# Designing a minibinder against L-fucose mutarotase

The target is L-fucose mutarotase: MLKGLDPLLSPELLFTLRAMGHGDEIAIVDGNYPGVEHARRLIRLDGHHLIPVLNAVLSVLPIDDFVPEAIFRSTVKAERDKLDPVHEEMIDCCARHEPHRQVVPLVGPDFYGRVRAAHALIQTSEPRLYANIILRKGVIYPREGGQTEVDPFVY

The starting binder is: GKKKMTLDEAAEFLLGLALDSKRKDGFTPEELAEFRVQARKAAAEFIAENADAEESEMDALRYKLYKKLRELSVEVSKEHRAKVEAAKQ

Structure prediction before any mutation:
């Protein structure tokens, strides 16, 4: 275990998240998702539900803010705007880490196509249906006022 | 010792990040070149407006420059997404 890191951040997951570049994407999918078929790089977190895994990833992964949409969720069938309880939990989780980012619904083929193009896929054992999310990696910037421990303008 | 970027250096760094992100979204070389011109113009205007700034102001100005270029980048990407979506219909 490491200080300051969520225990769900396994060695393989940490390596993958650190190795991703700006604009690379990672999917986190429910237990029914065909992860083996879709994943370019498969990370298994069997026995874990989706929201704790999402929280762990967002605790270390910056989200791309040079694009209007960088967080995407699957939908209940073709109902783009319908929110099941798991979607409300996703939105709440994302808002705690990225309060100005929208969680954008992607209907069926658009969602699956984006997952297949993603750098990696995290397979969870989330039992709820339609519980899938994609995150696009950003860069760490200084906060307003220019004061952070990580400053991309320092060399 | 560590050095901080000038506003010119920060502008080019931020432009590079935005270009990388747009390449992943399928922008053509022509579209990337158009964005580069727009972003450099916006950065040059920002830098000229702040030419007399003191060193104590530079951290805040780097952050404001980032916000300015981020907003431009988001607008350009929205326009590109709209073109792509229209072509599907």
């Amino acid at each position: 275990m490491l200080k300051g890191l969520d225990p769900l951040l396994s060695p393989e997951l940490l390596f993958t998240l650190r190795a991703m570049g700006h604009g690379d994407e990672i999917a986190i999918v429910d237990g029914n998702y065909p992860g083996v078929e879709h994943a370019r790089r498969l990370i298994r977190l069997d026995g874990h539900h989706l929201i704790p895994v999402l929280n762990a990833v967002l605790s270390v992964l910056p989200i791309d803010d040079f694009v209007p949409e960088a967080i995407f969720r699957s939908t209940v069938k073709a109902e783009r705007d319908k929110l099941d309880p798991v979607h409300e939990e996703m939105i709440d989780c994302c808002a705690r880490h990225e309060p100005h980012r929208q969680v954008v619904p992607l209907v069926g083929p658009d969602f699956y196509g984006r997952v297949r193009a993603a750098h990696a896929l995290i397979q969870t054992s989330e039992p709820r249906l339609y519980a899938n999310i994609i995150l696009r990696k950003g860069v760490i910037y200084p906060r307003e006022g220019g004061q952070t421990e990580v400053d991309p303008f320092v060399y | 010792g560590k050095k901080k970027m000038t506003l010119d250096e920060a502008a080019e760094f931020l432009l590079g990040l935005a270009l990388d992100s747009k390449r992943k979204d399928g922008f053509t070389p022509e579209e990337l070149a158009e964005f580069r011109v727009q972003a450099r113009k916006a950065a040059a205007e920002f830098i000229a407006e702040n030419a007399d700034a003191e060193e104590s102001e530079m951290d805040a100005l780097r952050y404001k420059l980032y916000k300015k270029l981020r907003e431009l980048s988001v607008e350009v990407s929205k326009e590109h997404r709209a073109k792509v979506e229209a072509a599907k219909q």

All structures and binding effects described here are computed predictions, not measurements.

## 1. Leu17 to His

The binder's Leu17, in helix 1, rests against the target's His22, Phe66, Val139 and Tyr141, with a backbone hydrogen bond to His22. Changed to His, it yields a mutant that is predicted to bind more tightly and becomes the parent. His17 keeps these contacts except Tyr141, so they do not explain the gain.

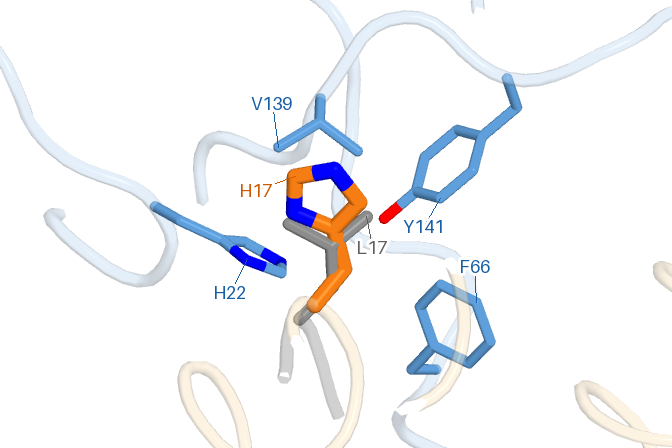
Leu17 to His beside His22, Phe66, Val139 and Tyr141, with the old side chain gray, the new one orange and target residues blue. Here and below, any dashes link polar atoms that lie close in one sampled model; only those that persist from model to model count as bonds in the text.

## 2. Lys4 to Tyr, Met5 to Trp

In the binder's N-terminal loop, Lys4 forms a salt bridge with target Asp151 and touches Val154, while Met5 lies against target Phe153 and pairs backbones with it. With Tyr4 and Trp5, the binder is expected to bind far less avidly, so the parent stays. The mutant cannot be placed reliably on the target, leaving the cause unclear.

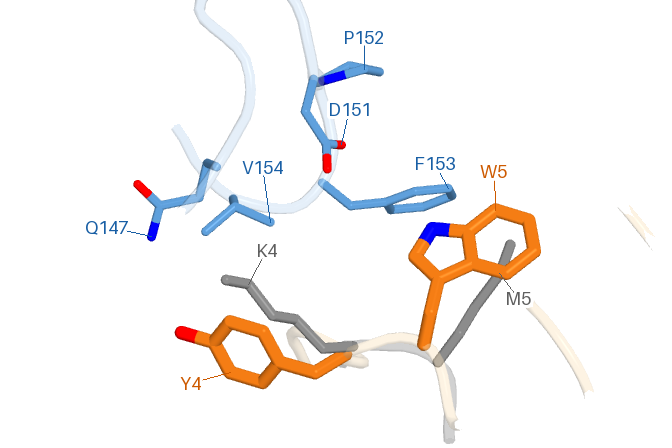
Lys4 to Tyr and Met5 to Trp near target Asp151, Phe153 and Val154.

## 3. Tyr63 to Phe, Tyr66 to Leu

On binder helix 3, Tyr63 covers target Pro142, Arg143 and Glu144. Its neighbor Tyr66 hydrogen-bonds to target Asp65 and touches Phe66, Tyr141 and Pro142. In short, the prediction for Phe63 with Leu66 is much worse, and both are dropped. Phe63 retains only Glu144, and Leu66 only Tyr141. Losing the hydroxyls and one ring probably costs both bonding and packing.

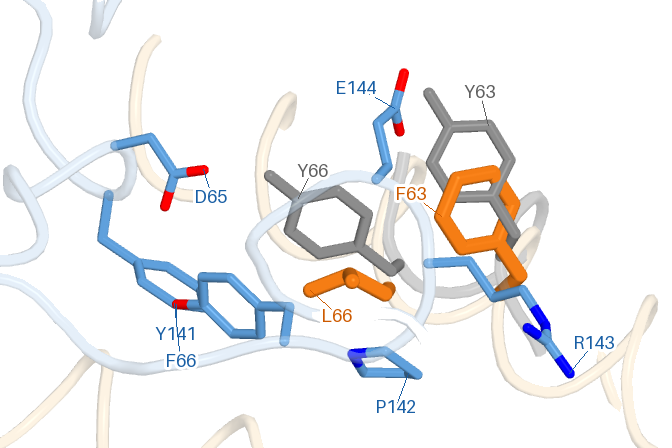
Tyr63 to Phe and Tyr66 to Leu with target Asp65, Phe66 and Tyr141 through Glu144.

## 4. Tyr63 to Glu

Here only the binder's Tyr63, lying along target Pro142 through Glu144, is replaced. Glu greatly weakens predicted binding and is discarded. It forms a salt bridge with target Arg143, but that apparently cannot replace the ring's broad contact.

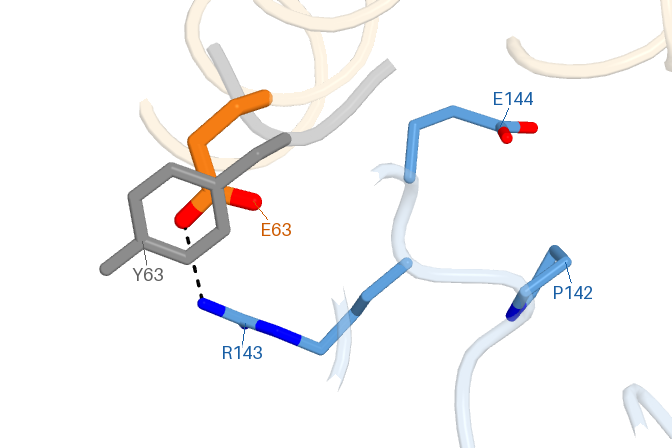
Tyr63 to Glu beside target Pro142, Arg143 and Glu144.

## 5. Lys4 to Tyr

The binder's Lys4 pairs with target Asp151 and touches Val154. Taken alone, the Tyr4 mutant is predicted to bind less tightly than the parent, which remains. Tyr4 keeps Val154 but loses the salt bridge, the likely cost. Mutant 2's larger drop suggests that Trp5 added harm there.

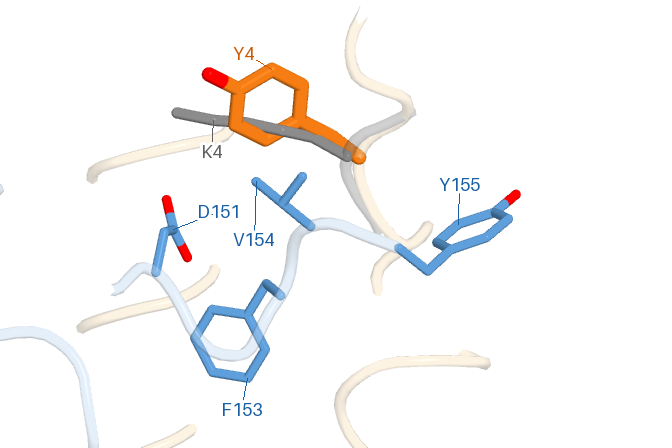
Lys4 to Tyr near target Asp151 and Val154.

## 6. Lys3 to Val, Tyr66 to Val

Binder Lys3 touches target Tyr155 and pairs backbones with it; binder Tyr66 bonds to target Asp65 beside Phe66, Tyr141 and Pro142. With both valines, the binder is expected to hold on far less avidly, and neither is kept. Val3 preserves its contacts, whereas Val66 touches only target Tyr141 and Phe153. Suspicion falls on position 66, though it is not isolated.

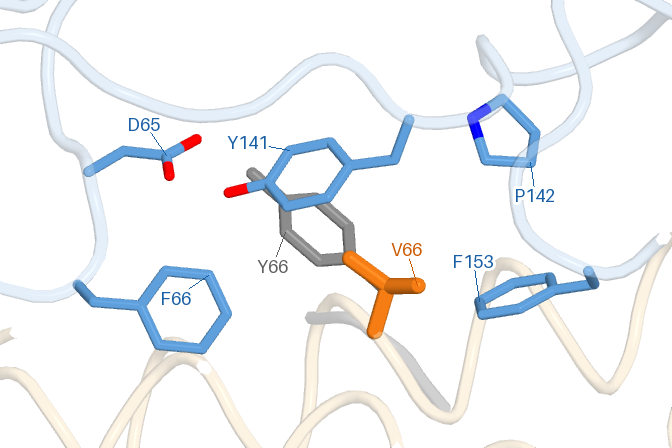
Tyr66 to Val among target Asp65, Phe66, Tyr141, Pro142 and Phe153.

## 7. Ala10 to Leu, Leu14 to Trp

Ala10 and Leu14, a turn apart on binder helix 1, both touch target Phe153. Summed up, the computed verdict on Leu10 with Trp14 is far worse, and the parent stands. No dependable binding mode emerges. Two larger side chains may crowd Phe153.

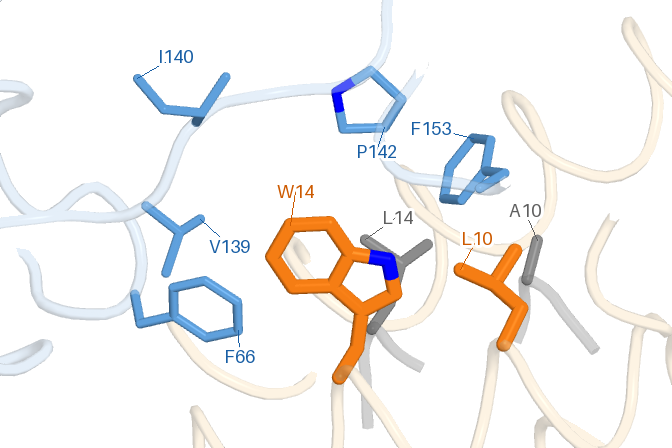
Ala10 to Leu and Leu14 to Trp near target Phe66 and Phe153.

## 8. Tyr66 to Glu, Arg70 to Lys

On binder helix 3, Tyr66 hydrogen-bonds to target Asp65 and touches Phe66, Tyr141 and Pro142, while Arg70 forms a salt bridge with Asp65. Glu66 with Lys70 sharply weakens predicted binding, so both are dropped. Lys70 keeps the bridge and bonds to target Tyr141, but Glu66 touches only Phe153. An acid probably suits this aromatic patch near Asp65 poorly.

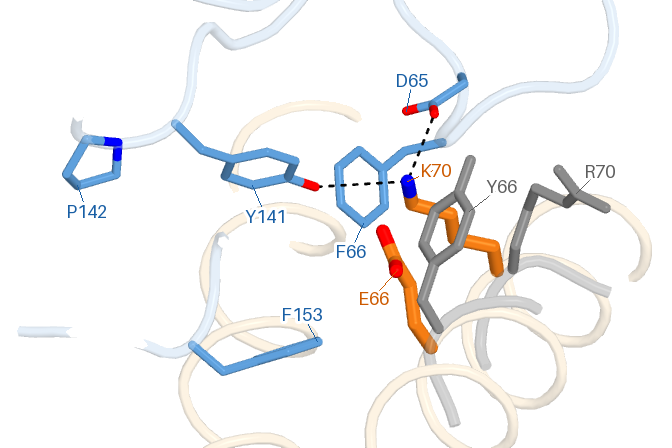
Tyr66 to Glu and Arg70 to Lys with target Asp65, Phe66, Tyr141 and Phe153.

## 9. Leu14 to Ile, Asp20 to Glu

In binder helix 1, Leu14 touches target Phe153 and Asp20 grazes target His22. The mutant with Ile14 and Glu20 is predicted to bind more tightly, and becomes the parent. Ile14 meets target Phe66 and Tyr141 as well as Phe153. Binder Phe13 and His17 also reach Tyr141, the latter with a hydrogen bond, while Glu20 still only grazes His22. Isoleucine's branching may fit these rings better, though the substitutions are not separated.

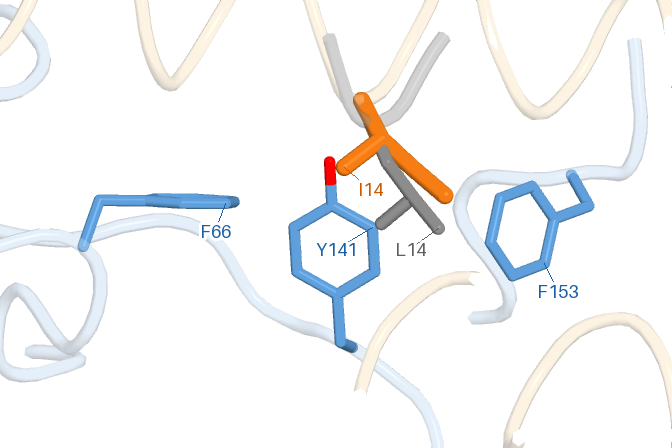
Leu14 to Ile among target Phe66, Tyr141 and Phe153.

## 10. Lys3 to Phe, Lys24 to Leu

Binder Lys3 lies along target Tyr155. Binder Lys24, in helix 1, forms a salt bridge with target Asp24, bonds to the His22 backbone and touches Gly23. With Phe3 and Leu24, the binder is computed to bind far less avidly, and the parent is retained. The mutant's position on the target becomes uncertain. Leucine cannot make lysine's side-chain bonds, but Phe3 may also contribute.

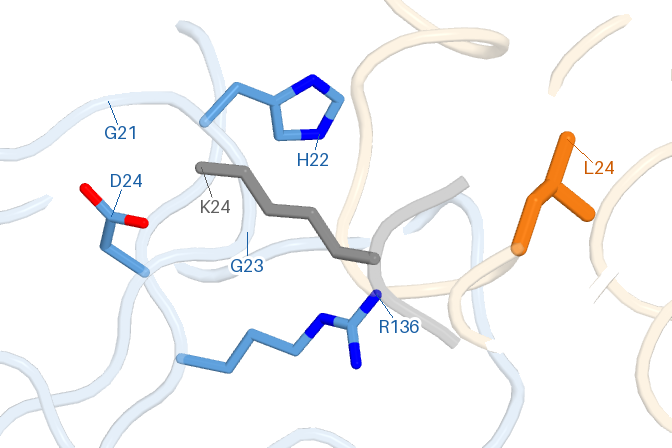
Lys24 to Leu, overlaid on the earlier design's pose, near target His22, Gly23 and Asp24.

## 11. Arg23 to Glu, Arg81 to Met

The binder's Arg23, in helix 1, has no lasting target contact, while Arg81, in helix 3, forms a salt bridge with target Glu69. In a word, the prediction for Glu23 with Met81 is better, and this becomes the parent. Met81 lies against target Pro68 and Glu69, while Glu23 stays uninvolved. Binder Glu20 and Ser21 gain hydrogen bonds to target His22, although Ser21 and Lys24 lose others. Nonpolar contact with the proline may help, as may the altered charge.

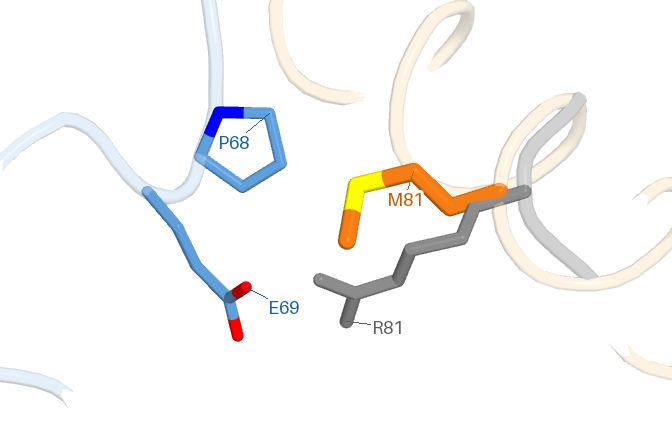
Arg81 to Met beside target Pro68 and Glu69.

## 12. Phe13 to Ser, Ala18 to Leu

On binder helix 1, Phe13 touches target Tyr141, Pro152 and Phe153, and Ala18 touches target Phe66. Ser13 with Leu18 greatly weakens modelled binding, and neither is kept. Ser13 merely brushes Tyr141 and Pro152. Leu18 still meets Phe66, but binder Ile14 and His17 lose it. The missing ring, the added bulk or both could be responsible.

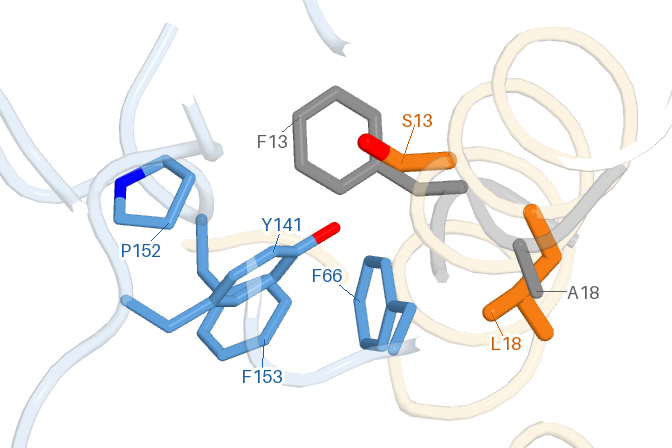
Phe13 to Ser and Ala18 to Leu with target Phe66, Tyr141, Pro152 and Phe153.

## 13. Ile14 to Val, Tyr66 to Gly

Binder Ile14 and Tyr66 both touch target Phe66 and Tyr141; Ile14 also meets Phe153, and Tyr66 bonds to Asp65. The mutant with Val14 and Gly66 is predicted to bind far less tightly than the parent, which stays. Gly66 makes no stable contact, and binder Val14 and His17 both lose Tyr141. The smaller residues probably leave a gap, and glycine may also loosen the helix.

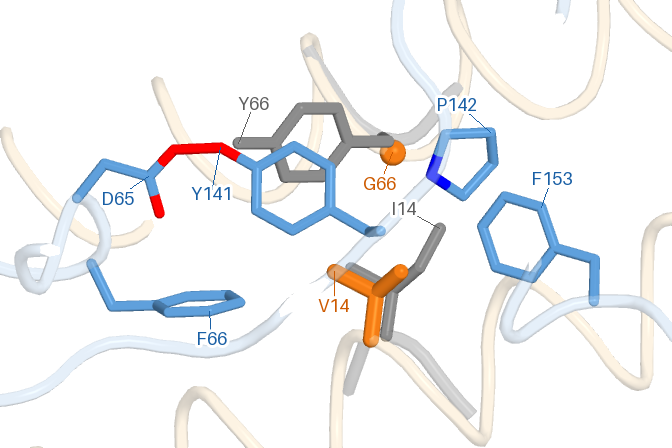
Ile14 to Val and Tyr66 to Gly among target Asp65, Phe66, Tyr141 and Phe153.

## 14. Tyr63 to Asp, Arg70 to Val

Binder Tyr63 covers target Pro142 through Glu144, now bonding to the Glu144 backbone, and binder Arg70 pairs with target Asp65. With Asp63 and Val70, the binder is expected to bind far less avidly, so both are discarded. Asp63 only skims the loop, and Val70 touches target Asp65 and Phe66 without a salt bridge. Mutant 4 suggests that losing the ring could suffice.

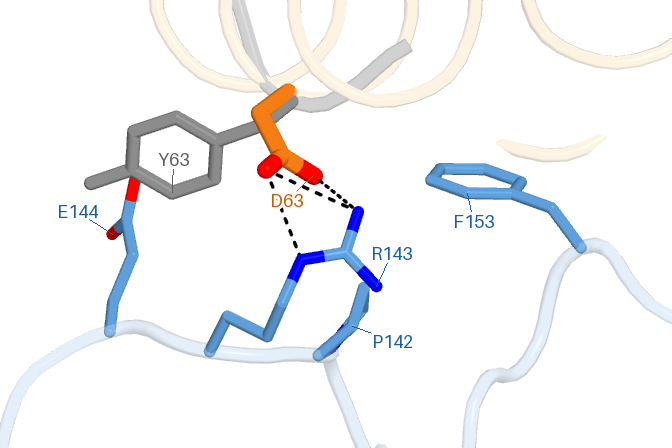
Tyr63 to Asp near target Pro142, Arg143, Glu144 and Phe153.

## 15. Asp25 to Gln

Asp25, in binder helix 1, forms a salt bridge with target Arg136. The one-word prediction for Gln25 is worse, and the parent remains. The neutral amide touches target Val67 instead, suggesting that the charge pair is worth more.

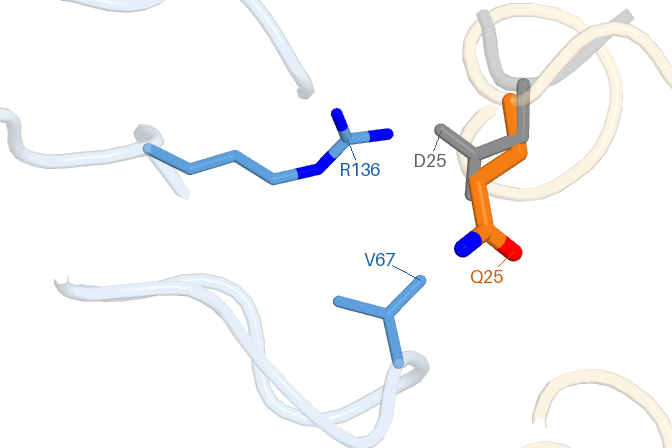
Asp25 to Gln with target Val67 and Arg136.

## 16. Ile14 to Leu, His17 to Leu

Binder Ile14 touches target Phe66, Tyr141 and Phe153, while binder His17 hydrogen-bonds to Tyr141. Restoring both starting leucines weakens predicted binding, so the parent stays. Leu14 retains only Phe153, Leu17 touches Tyr141 without bonding, and binder Phe13 loses Tyr141. A looser hold on that tyrosine is the likely reason.

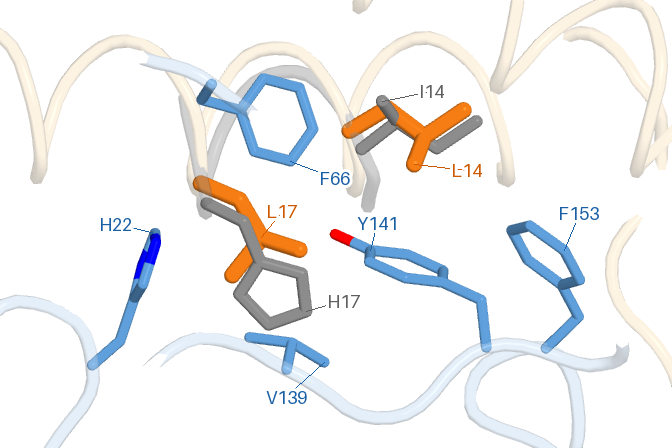
Ile14 to Leu and His17 to Leu with target His22, Phe66, Val139, Tyr141 and Phe153.

## What this target wants

The best design is mutant 11: GKKKMTLDEAAEFILGHALESKEKDGFTPEELAEFRVQARKAAAEFIAENADAEESEMDALRYKLYKKLRELSVEVSKEHMAKVEAAKQ

It carries Ile14, His17, Glu20, Glu23 and Met81, and is predicted to bind far better than the start, with a confidently modelled interface.

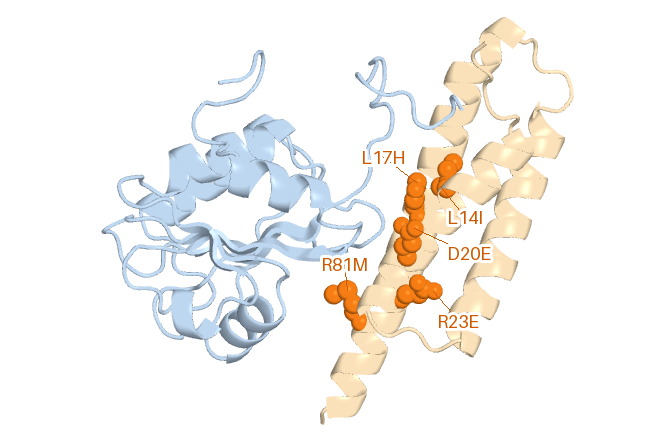
The final complex, with the target pale blue, the binder pale orange and side chains differing from the start as orange spheres.

The predictions favor close packing around the target's Phe66, Tyr141 and Phe153. On the binder, this means a ring at 13, isoleucine at 14, hydrogen-bonding histidine at 17, and tyrosines at 63 and 66 to combine broad contact with polar bonds. Much of this evidence comes from paired substitutions.

Around that core, they favor binder Lys4 opposite target Asp151 and binder Asp25 opposite target Arg136. Less directly, they support Lys24 and Arg70 facing the target's Asp24 and Asp65, Glu20 near its His22, and nonpolar Met81 against its Pro68. The binder's N-terminal loop also pairs backbones with target Phe153 and Tyr155.

The predictions disfavor replacing either tyrosine, especially with acids or small residues, and neutralizing binder position 4 or 25. More tentatively, they argue against added bulk at binder positions 5, 10, 14 and 18.